# Refining a minibinder against ribosomal protein L23a

The target is 60S ribosomal protein L23a from Boreoeutheria, possibly just one domain of it: MLRLRRQPKYPRKSAPRRNKLDHYAIIKFPLTTESAMKKIEDNSTPVFIVDVKANKHQIKQAVKKLYDIDVAKVNTLIRPDGKKAYVQLAPDYDALDVANKIGII

The starting design is a 66-residue minibinder with three helices: PLSREEIRAKVRARLRELRAELRGEPELERMYERIMRDLPYMSDKGAVLRLIIFRKHVEMVRAAQQ

This is the structural model for those sequences.
């Protein structure tokens, strides 16, 4: 009497990782809606649309590297239209000083 | 130190330079239009911050074309 074996088709092999999330893959684009603009003016908090898989630490590091911004904290909100990141700047961050340093002004 | 009007002039000039680098980028073109529209009403720090963000995203788009 023969028994048919049931086993997974593939053995465990490491597949190449194609997910090279760099910082610009995490930060997709900035929101410029009226409410997002108000957050910048009132609370020094730009709002971005980010990768749904990105956690707060990854978002914080991406913003620091992309914009040379000192980040106090990140809050996220998942909505049907994507993941929003509220990136509160550190109180001592001075955008004018940064702009002068990089020569954009 | 730069006056409010000097900051506005420099931000506007830099935005126009960066806008000229865009080809077929509707999201960034829309962002440009919104910043230019609202610039007289922004704080100095808010205007400069938006310029920094806009410049970086223009750079990212340009780099992806290579």
């Amino acid at each position: 009497m023969l028994r048919l074996r049931r086993q997974p088709k593939y053995p465990r092999k490491s597949a190449p990782r194609r997910n090279k999330l760099d910082h610009y893959a995490i930060i997709k684009f900035p929101l410029t809606t009226e409410s997002a603009m108000k957050k910048i003016e009132d609370n020094s908090t730009p709002v971005f649309i980010v990768d749904v898989k990105a956690n707060k630490h990854q978002i914080k590091q991406a913003v620091k590297k992309l914009y040379d911004i000192d980040v106090a904290k990140v809050n996220t909100l998942i909505r049907p239209d994507g993941k929003k990141a509220y990136v509160q700047l550190a109180p001592d961050y001075d955008a004018l000083d940064v702009a002068n340093k990089i020569g954009i002004i | 130190p730069l006056s409010r009007e000097e900051i506005r002039a420099k931000v506007r000039a830099r935005l126009r330079e960066l806008r000229a680098e865009l080809r077929g980028e509707p999201e960034l073109e829309r962002m440009y239009e919104r910043i230019m529209r609202d610039l007289p009403y922004m704080s100095d720090k808010g205007a400069v911050l938006r310029l920094i963000i806009f410049r970086k995203h223009v750079e990212m788009v340009r780099a992806a074309q290579q």

The site is a largely hydrophobic surface. Binder helix 3 lies across target Pro30, Pro46, Phe48 and Tyr67 and reaches target Ala95, Leu96 and Val98. Helix 2 and the following loop meet target Thr32, Met37 and Glu41, while helix 1 touches the target's C-terminal Ile104 and Ile105.

Every structure and binding effect described here is computed, not measured. Each step alters the current lead, meaning the best design so far, and residues belong to the binder unless marked as the target's.

## The central face of helix 3

Step 1 combines K10R, L49R and I53G. Lys10 rests on target Ile105, Leu49 on target Pro46, and Ile53 on target Pro30, Phe48 and Tyr67. As long as these substitutions are included, the binder is predicted to fall far short of the current lead. No reliable binding arrangement emerges. Arginine brings charge to a nonpolar patch, and glycine removes a packing side chain while loosening the helix. Both are plausible causes, but this step cannot apportion blame.

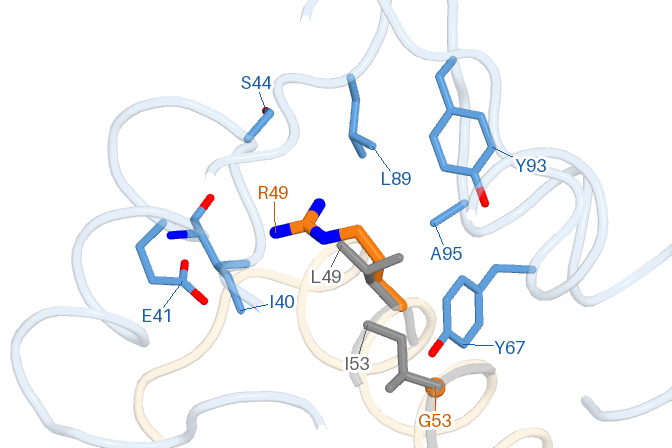
L49R and I53G overlaid on the starting pose near target Ile40, Tyr67 and Leu89, with old side chains gray, new ones orange and target residues blue. Only one of the repeated predictions is pictured each time, with dashes for its possible hydrogen bonds; some don't hold up in repeat predictions, and the text doesn't count them.

Step 2 makes L51K, replacing a leucine that lies against target Ile104. Engineered into the current lead, the substitution greatly loosens predicted binding. The complex cannot be modelled with confidence, perhaps because a charged amine is costly to bury beside isoleucine.

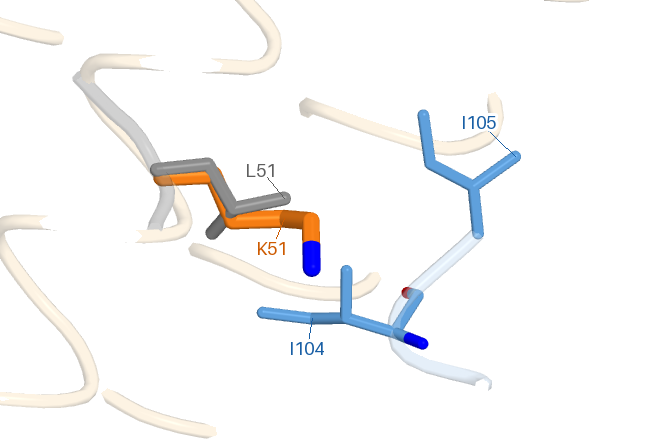
L51K overlaid on the starting pose beside target Ile104 and Ile105.

Step 3 makes L51M at the same contact with target Ile104. This variant comes out at parity in predicted affinity. Met51 keeps the contact, while Leu49 picks up target Leu89 and Ile53 picks up target Pro46. The position seems to need hydrophobic character more than an exact shape. With no advantage to the change, Leu51 stays.

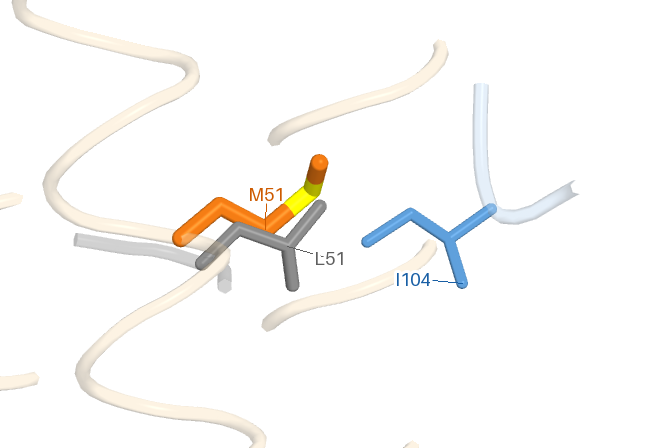
L51M beside target Ile104.

Step 4 makes R50F. Arg50 forms a salt bridge with target Glu41, hydrogen-bonds to the backbone of target Met37 and leans on target Ile40. When it comes to R50F, predicted binding stays about where it was. The ring covers target Pro30, Thr32, Met37 and Ile40, and Ser43 loses its backbone hydrogen bond to target Glu41. Added packing probably offsets the lost polar bonds. The lead keeps Arg50.

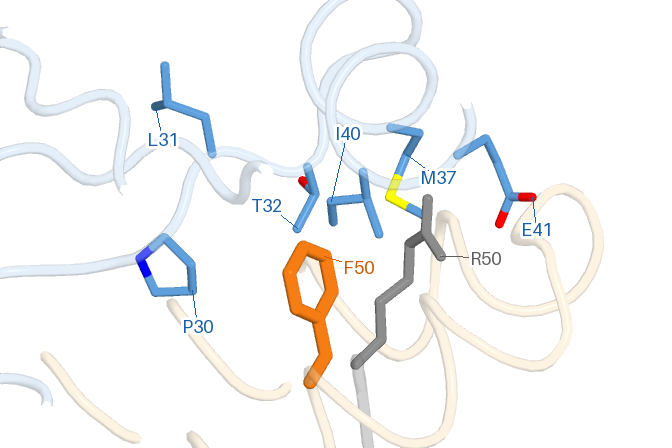
R50F among target Pro30, Thr32, Met37, Ile40 and Glu41.

Step 5 makes L49F, enlarging the residue that touches target Pro46. Swap in L49F and the design ends up a far weaker predicted binder, with no dependable pose. Phenylalanine is also hydrophobic, so its rigid bulk is the likely problem. The starting design remains the lead.

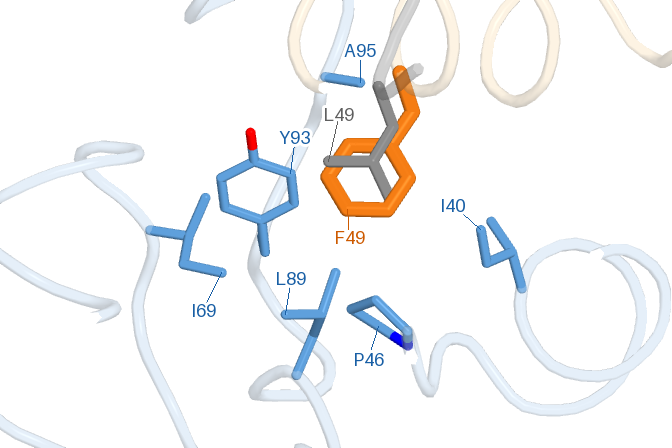
L49F near target Ile40, Pro46, Leu89 and Tyr93.

## The ends of helix 3

Step 6 makes K45E near the start of helix 3, where lysine rests on target Leu96. Predicted affinity after K45E stands above that of the current lead, and the substitution is carried forward. Glu45 packs along target Tyr93, Asp94 and Ala95 and hydrogen-bonds to that alanine's backbone. Leu49 shifts from target Pro46 to target Leu89 and Tyr93, and Ile52 gains target Tyr67. The new bond and repacking apparently outweigh the repulsion expected from target Asp94.

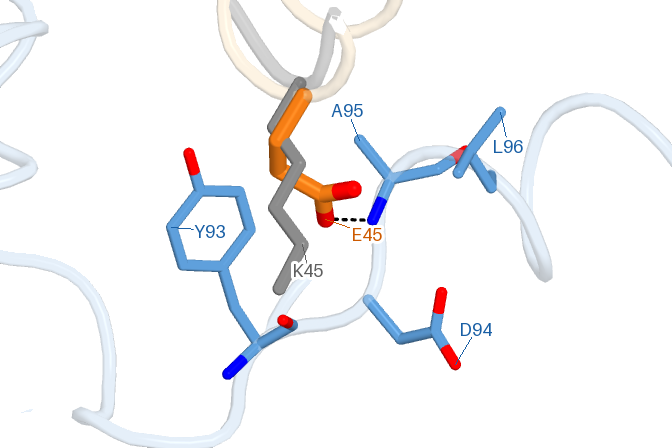
K45E beside target Tyr93, Asp94, Ala95 and Leu96.

Step 7 makes M60I toward the other end of the helix, where methionine touches target Tyr24. With M60I included, the binder is expected to underperform the current lead, so it is set aside. Ile60 reaches target Leu66 and Tyr67 as well as Tyr24, but Leu49 loses target Tyr93 and Ile52 loses target Tyr67. A local gain may be paid for farther along the helix.

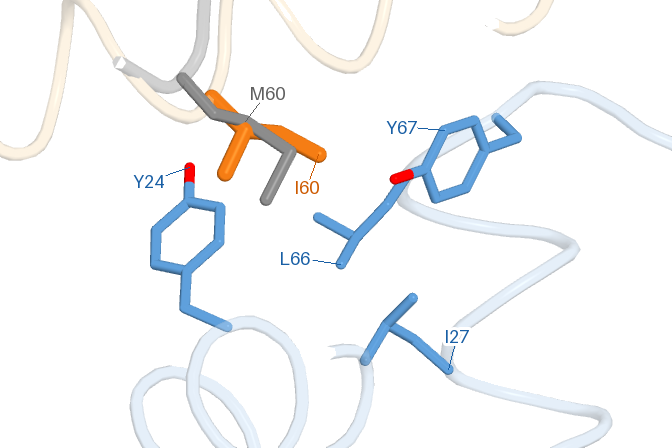
M60I near target Tyr24, Leu66 and Tyr67.

## Helices 1 and 2, the loop and their neighbors on helix 3

Step 8 pairs R14P with S43Q. Arg14 packs against target Ile104 and hydrogen-bonds to its backbone, while Ser43 bonds to target Glu41 through both backbone and side chain. Built into the current lead, the pair sharply loosens predicted binding and leaves no trustworthy pose. Proline may disrupt helix 1, and glutamine may be too long to reproduce serine's bonds, but the effects cannot be separated.

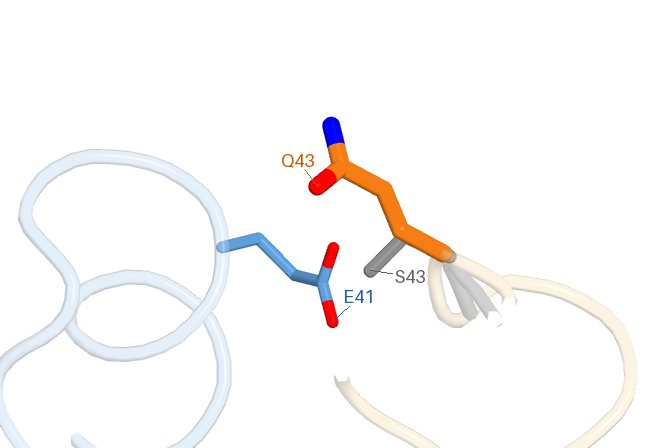
S43Q overlaid on the lead's pose beside target Glu41.

Step 9 introduces E27W and I35Y on helix 2. Glu27 lies against target Phe29, and Ile35 only grazes target Met37. The variant shows a loss of predicted affinity and is dropped. Trp27 still meets target Phe29, and Tyr35 covers target Thr32 and Met37, but Leu49 loses target Tyr93 and Ile52 loses target Ala95. Extra bulk at the edge may unseat helix 3.

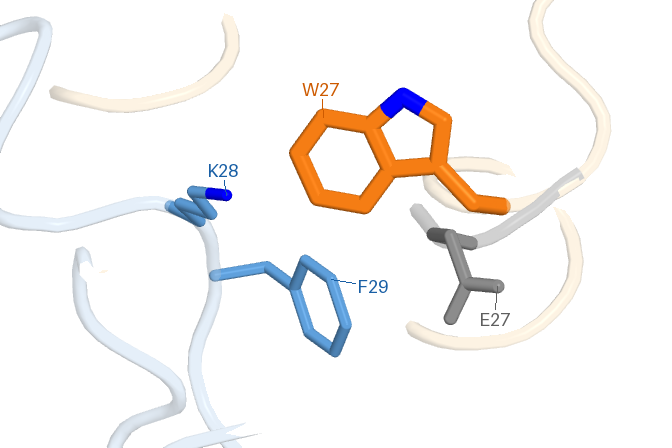
E27W next to target Lys28 and Phe29.

Step 10 combines R14N, E45K and K56E. Arg14 holds target Ile104, Glu45 bonds to the backbone of target Ala95, and Lys56 lies on target Leu66 and Tyr67. With this trio, predicted binding gets worse, and the lead is unchanged. Glu56 gains a salt bridge to target Lys20 and a hydrogen bond to target Tyr24. However, Asn14 keeps only its hydrogen bond, and Lys45 returns to target Leu96. Undoing K45E probably contributes, given step 6.

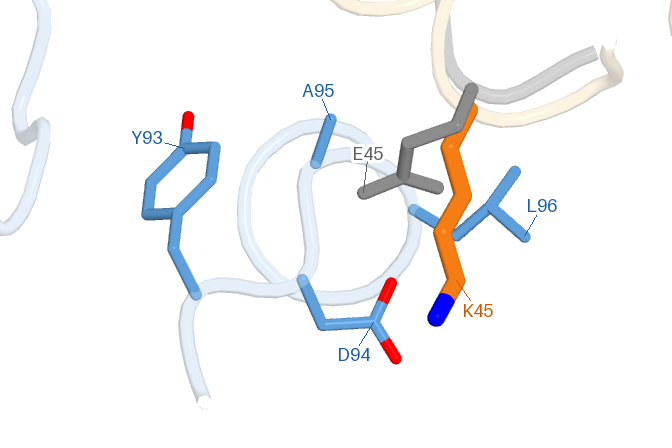
E45K beside target Tyr93, Asp94, Ala95 and Leu96.

Step 11 makes L49E, L51Q and M60N. Leu49 sits on target Leu89 and Tyr93, Leu51 on target Ile104, and Met60 on target Tyr24. Swap in all three and the design becomes a much weaker predicted binder, which the model cannot place reliably. Turning these hydrophobic contacts polar likely removes much of the drive to associate, although no one substitution can be singled out.

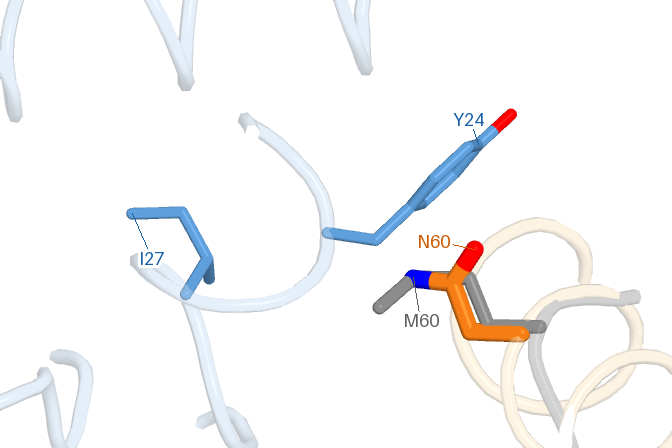
M60N overlaid on the lead's pose near target Tyr24 and Ile27.

Step 12 makes K10R alone, at the contact with target Ile105. Computed affinity after K10R stands below that of the current lead, so Lys10 stays. Arg10 retains the contact, and Ile52 loses target Tyr67. The contacts do not clearly explain why so conservative a change costs binding.

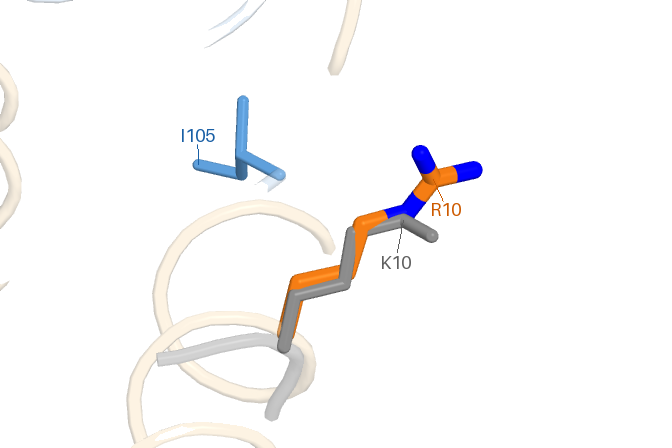
K10R beside target Ile105.

Step 13 pairs R14T with M42A. Arg14 both bonds to and packs on target Ile104, while Met42 just brushes target Glu41. As long as this pair is included, the binder is predicted to trail the current lead, which is retained. Ala42 remains marginal, and Thr14 keeps the hydrogen bond without the packing, as asparagine did. Helix 3 also loses contacts with target Phe48, Tyr67 and Tyr93. Arginine's long stem may matter, though position 14 is never changed alone.

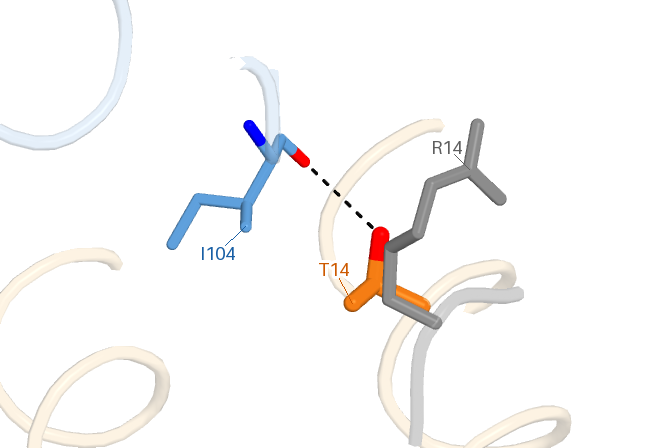
R14T beside target Ile104.

## The faces toward target Tyr67, Thr32 and Asp94

Step 14 combines D38Q, K56R and M60I. Asp38 sits near the like charge of target Glu34, Lys56 rests on target Leu66 and Tyr67, and Met60 touches target Tyr24. Engineered into the current lead, the set tightens predicted binding, and all three are carried forward.

Gln38 sheds the charge and packs against target Met37. Arg56 hydrogen-bonds to the backbone of target Leu66 while staying on target Tyr67, and Ile60 spans target Tyr24, Leu66 and Tyr67. Charge relief and the new bond are plausible contributors. Because M60I alone was unfavorable, its partners may either compensate for it or change how it fits.

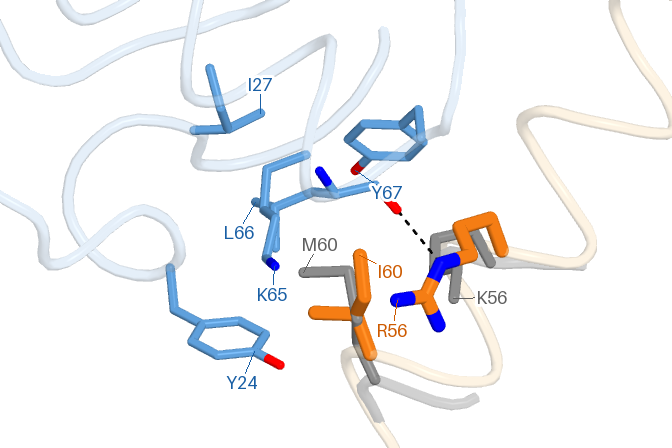
K56R and M60I near target Tyr24, Leu66 and Tyr67.

Step 15 makes E45I and R50S. In the current lead, Glu45 lies near target Asp94, while Arg50 bonds to the backbone of target Leu31 and packs on target Thr32. The variant suffers a large loss of predicted affinity and is discarded. Ile45 touches target Ala95, but its side chain cannot hydrogen-bond, and Ser50 scarcely reaches target Met37. Since phenylalanine was tolerated at 50, lost bulk is a reasonable suspect, alongside the change at 45.

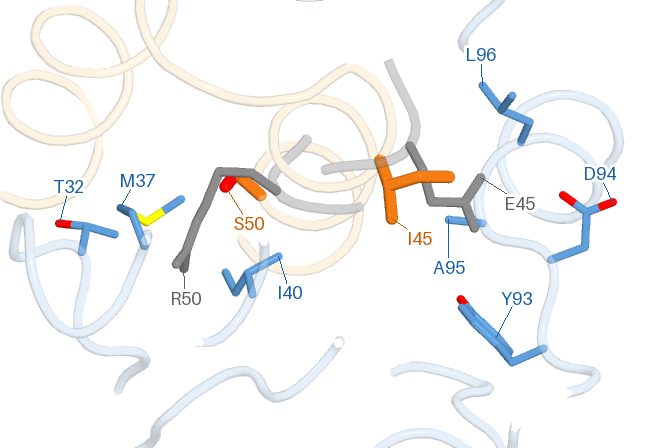
R50S and E45I with target Thr32, Met37, Asp94 and Ala95.

Step 16 introduces R34Q, R55W and H57W. Arg34 bonds to and packs on target Thr32, and Arg55 rests on target Ile104. His57 touches target Phe29, Pro30 and Tyr67, hydrogen-bonding to the tyrosine. For this combination, predicted binding gets worse, and the lead stands. Gln34 bonds to the backbone of target Thr32, and Trp55 adds target Ile102. Trp57 trades target Tyr67 for Thr32, while helix 2 loses some packing. The lost histidine bond may be part of the cost.

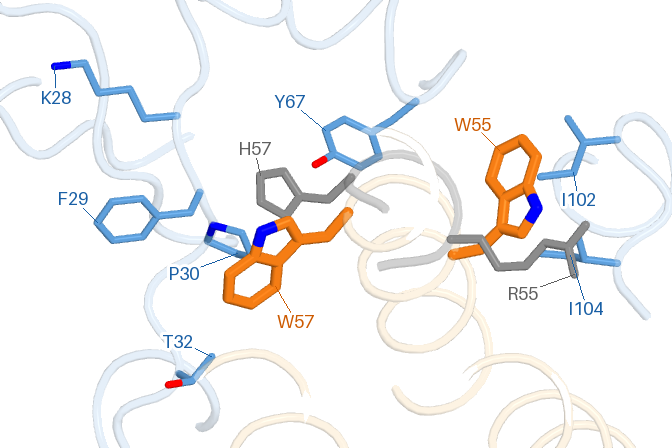
H57W and R55W near target Phe29, Pro30, Tyr67, Ile102 and Ile104.

Step 17 pairs E21L with R34D. Glu21, on helix 1, has no lasting contact with the target, and Arg34 bonds to and packs on target Thr32. Swap in the pair and the design ends up a stronger predicted binder, becoming the current lead. Leu21 also stays clear of the target, and Asp34 keeps both interactions with target Thr32. The contacts therefore do not explain the gain, and neither substitution can claim it alone.

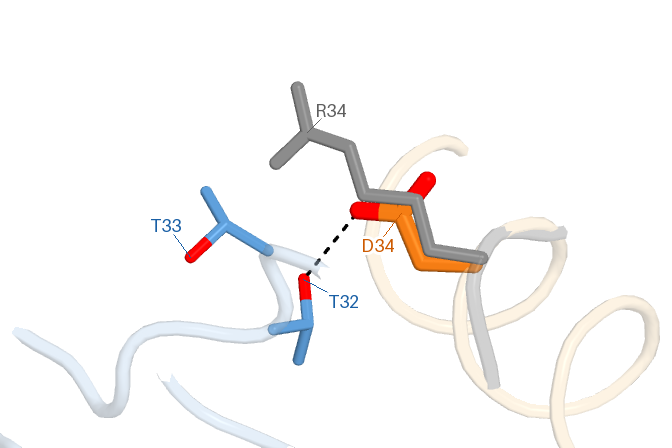
R34D beside target Thr32 and Thr33.

Step 18 makes D34S, E45Q and R56Q. Asp34 holds target Thr32, and Glu45 bonds to the backbone of target Ala95 beside target Asp94. Arg56 bonds to the backbone of target Leu66, packs on target Tyr67 and now forms a salt bridge with target Asp68. Predicted affinity after these substitutions stands below that of the current lead, so none is kept.

Gln45 replaces the repulsion from target Asp94 with a hydrogen bond. However, Gln56 lacks the salt bridge, Ser34 bonds to target Thr32 without packing, and Val48 loses target Ile105. Those losses may outweigh any relief at position 45.

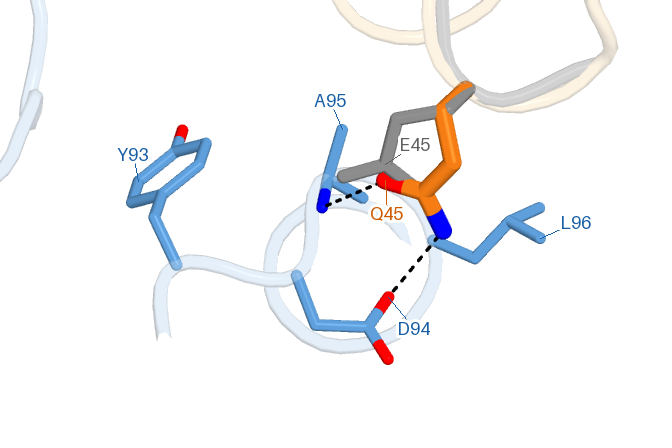
E45Q beside target Tyr93, Asp94, Ala95 and Leu96.

## What the target wants from a binder

The best design is the lead from step 17, carrying E21L, R34D, D38Q, K45E, K56R and M60I. Its interface is modelled with confidence, and it is predicted to bind far better than the starting design.

Its sequence is: PLSREEIRAKVRARLRELRALLRGEPELERMYEDIMRQLPYMSDEGAVLRLIIFRRHVEIVRAAQQ

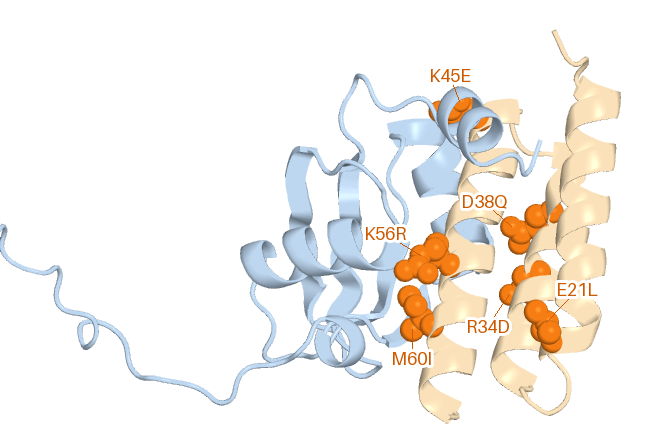
The whole final complex, with the target pale blue, the binder pale orange and side chains that differ from the start as orange spheres.

The predictions favor an aliphatic face on helix 3, built from Val48, Leu49, Leu51, Ile52 and Ile53. Position 49 suits leucine against target Ile40, Pro46 and Leu89, while position 51 accepts leucine or methionine against target Ile104. Position 50 appears to want a large side chain, either arginine or phenylalanine.

Around that face, the predictions favor side chains that both pack and hydrogen-bond. Glu45 at target Ala95 has the clearest support. Arg14 at target Ile104, Asp34 at target Thr32, Arg56 at target Leu66 and Asp68, and His57 at target Tyr67 fit the pattern, though they are tested only in combinations. The same caution applies to neutral Gln38 and to small, polar Ser43 by target Glu41. Lysine is preferred to arginine at position 10, and Ile60 is supported only alongside its partners.

The predictions argue against charge on the hydrophobic face, an aromatic ring at 49, and probably glycine or proline within the contacting helices. Bulky aromatics at the edges also bring no predicted benefit in the combinations tried, so a new contact is best judged together with what the rest of the interface gives up.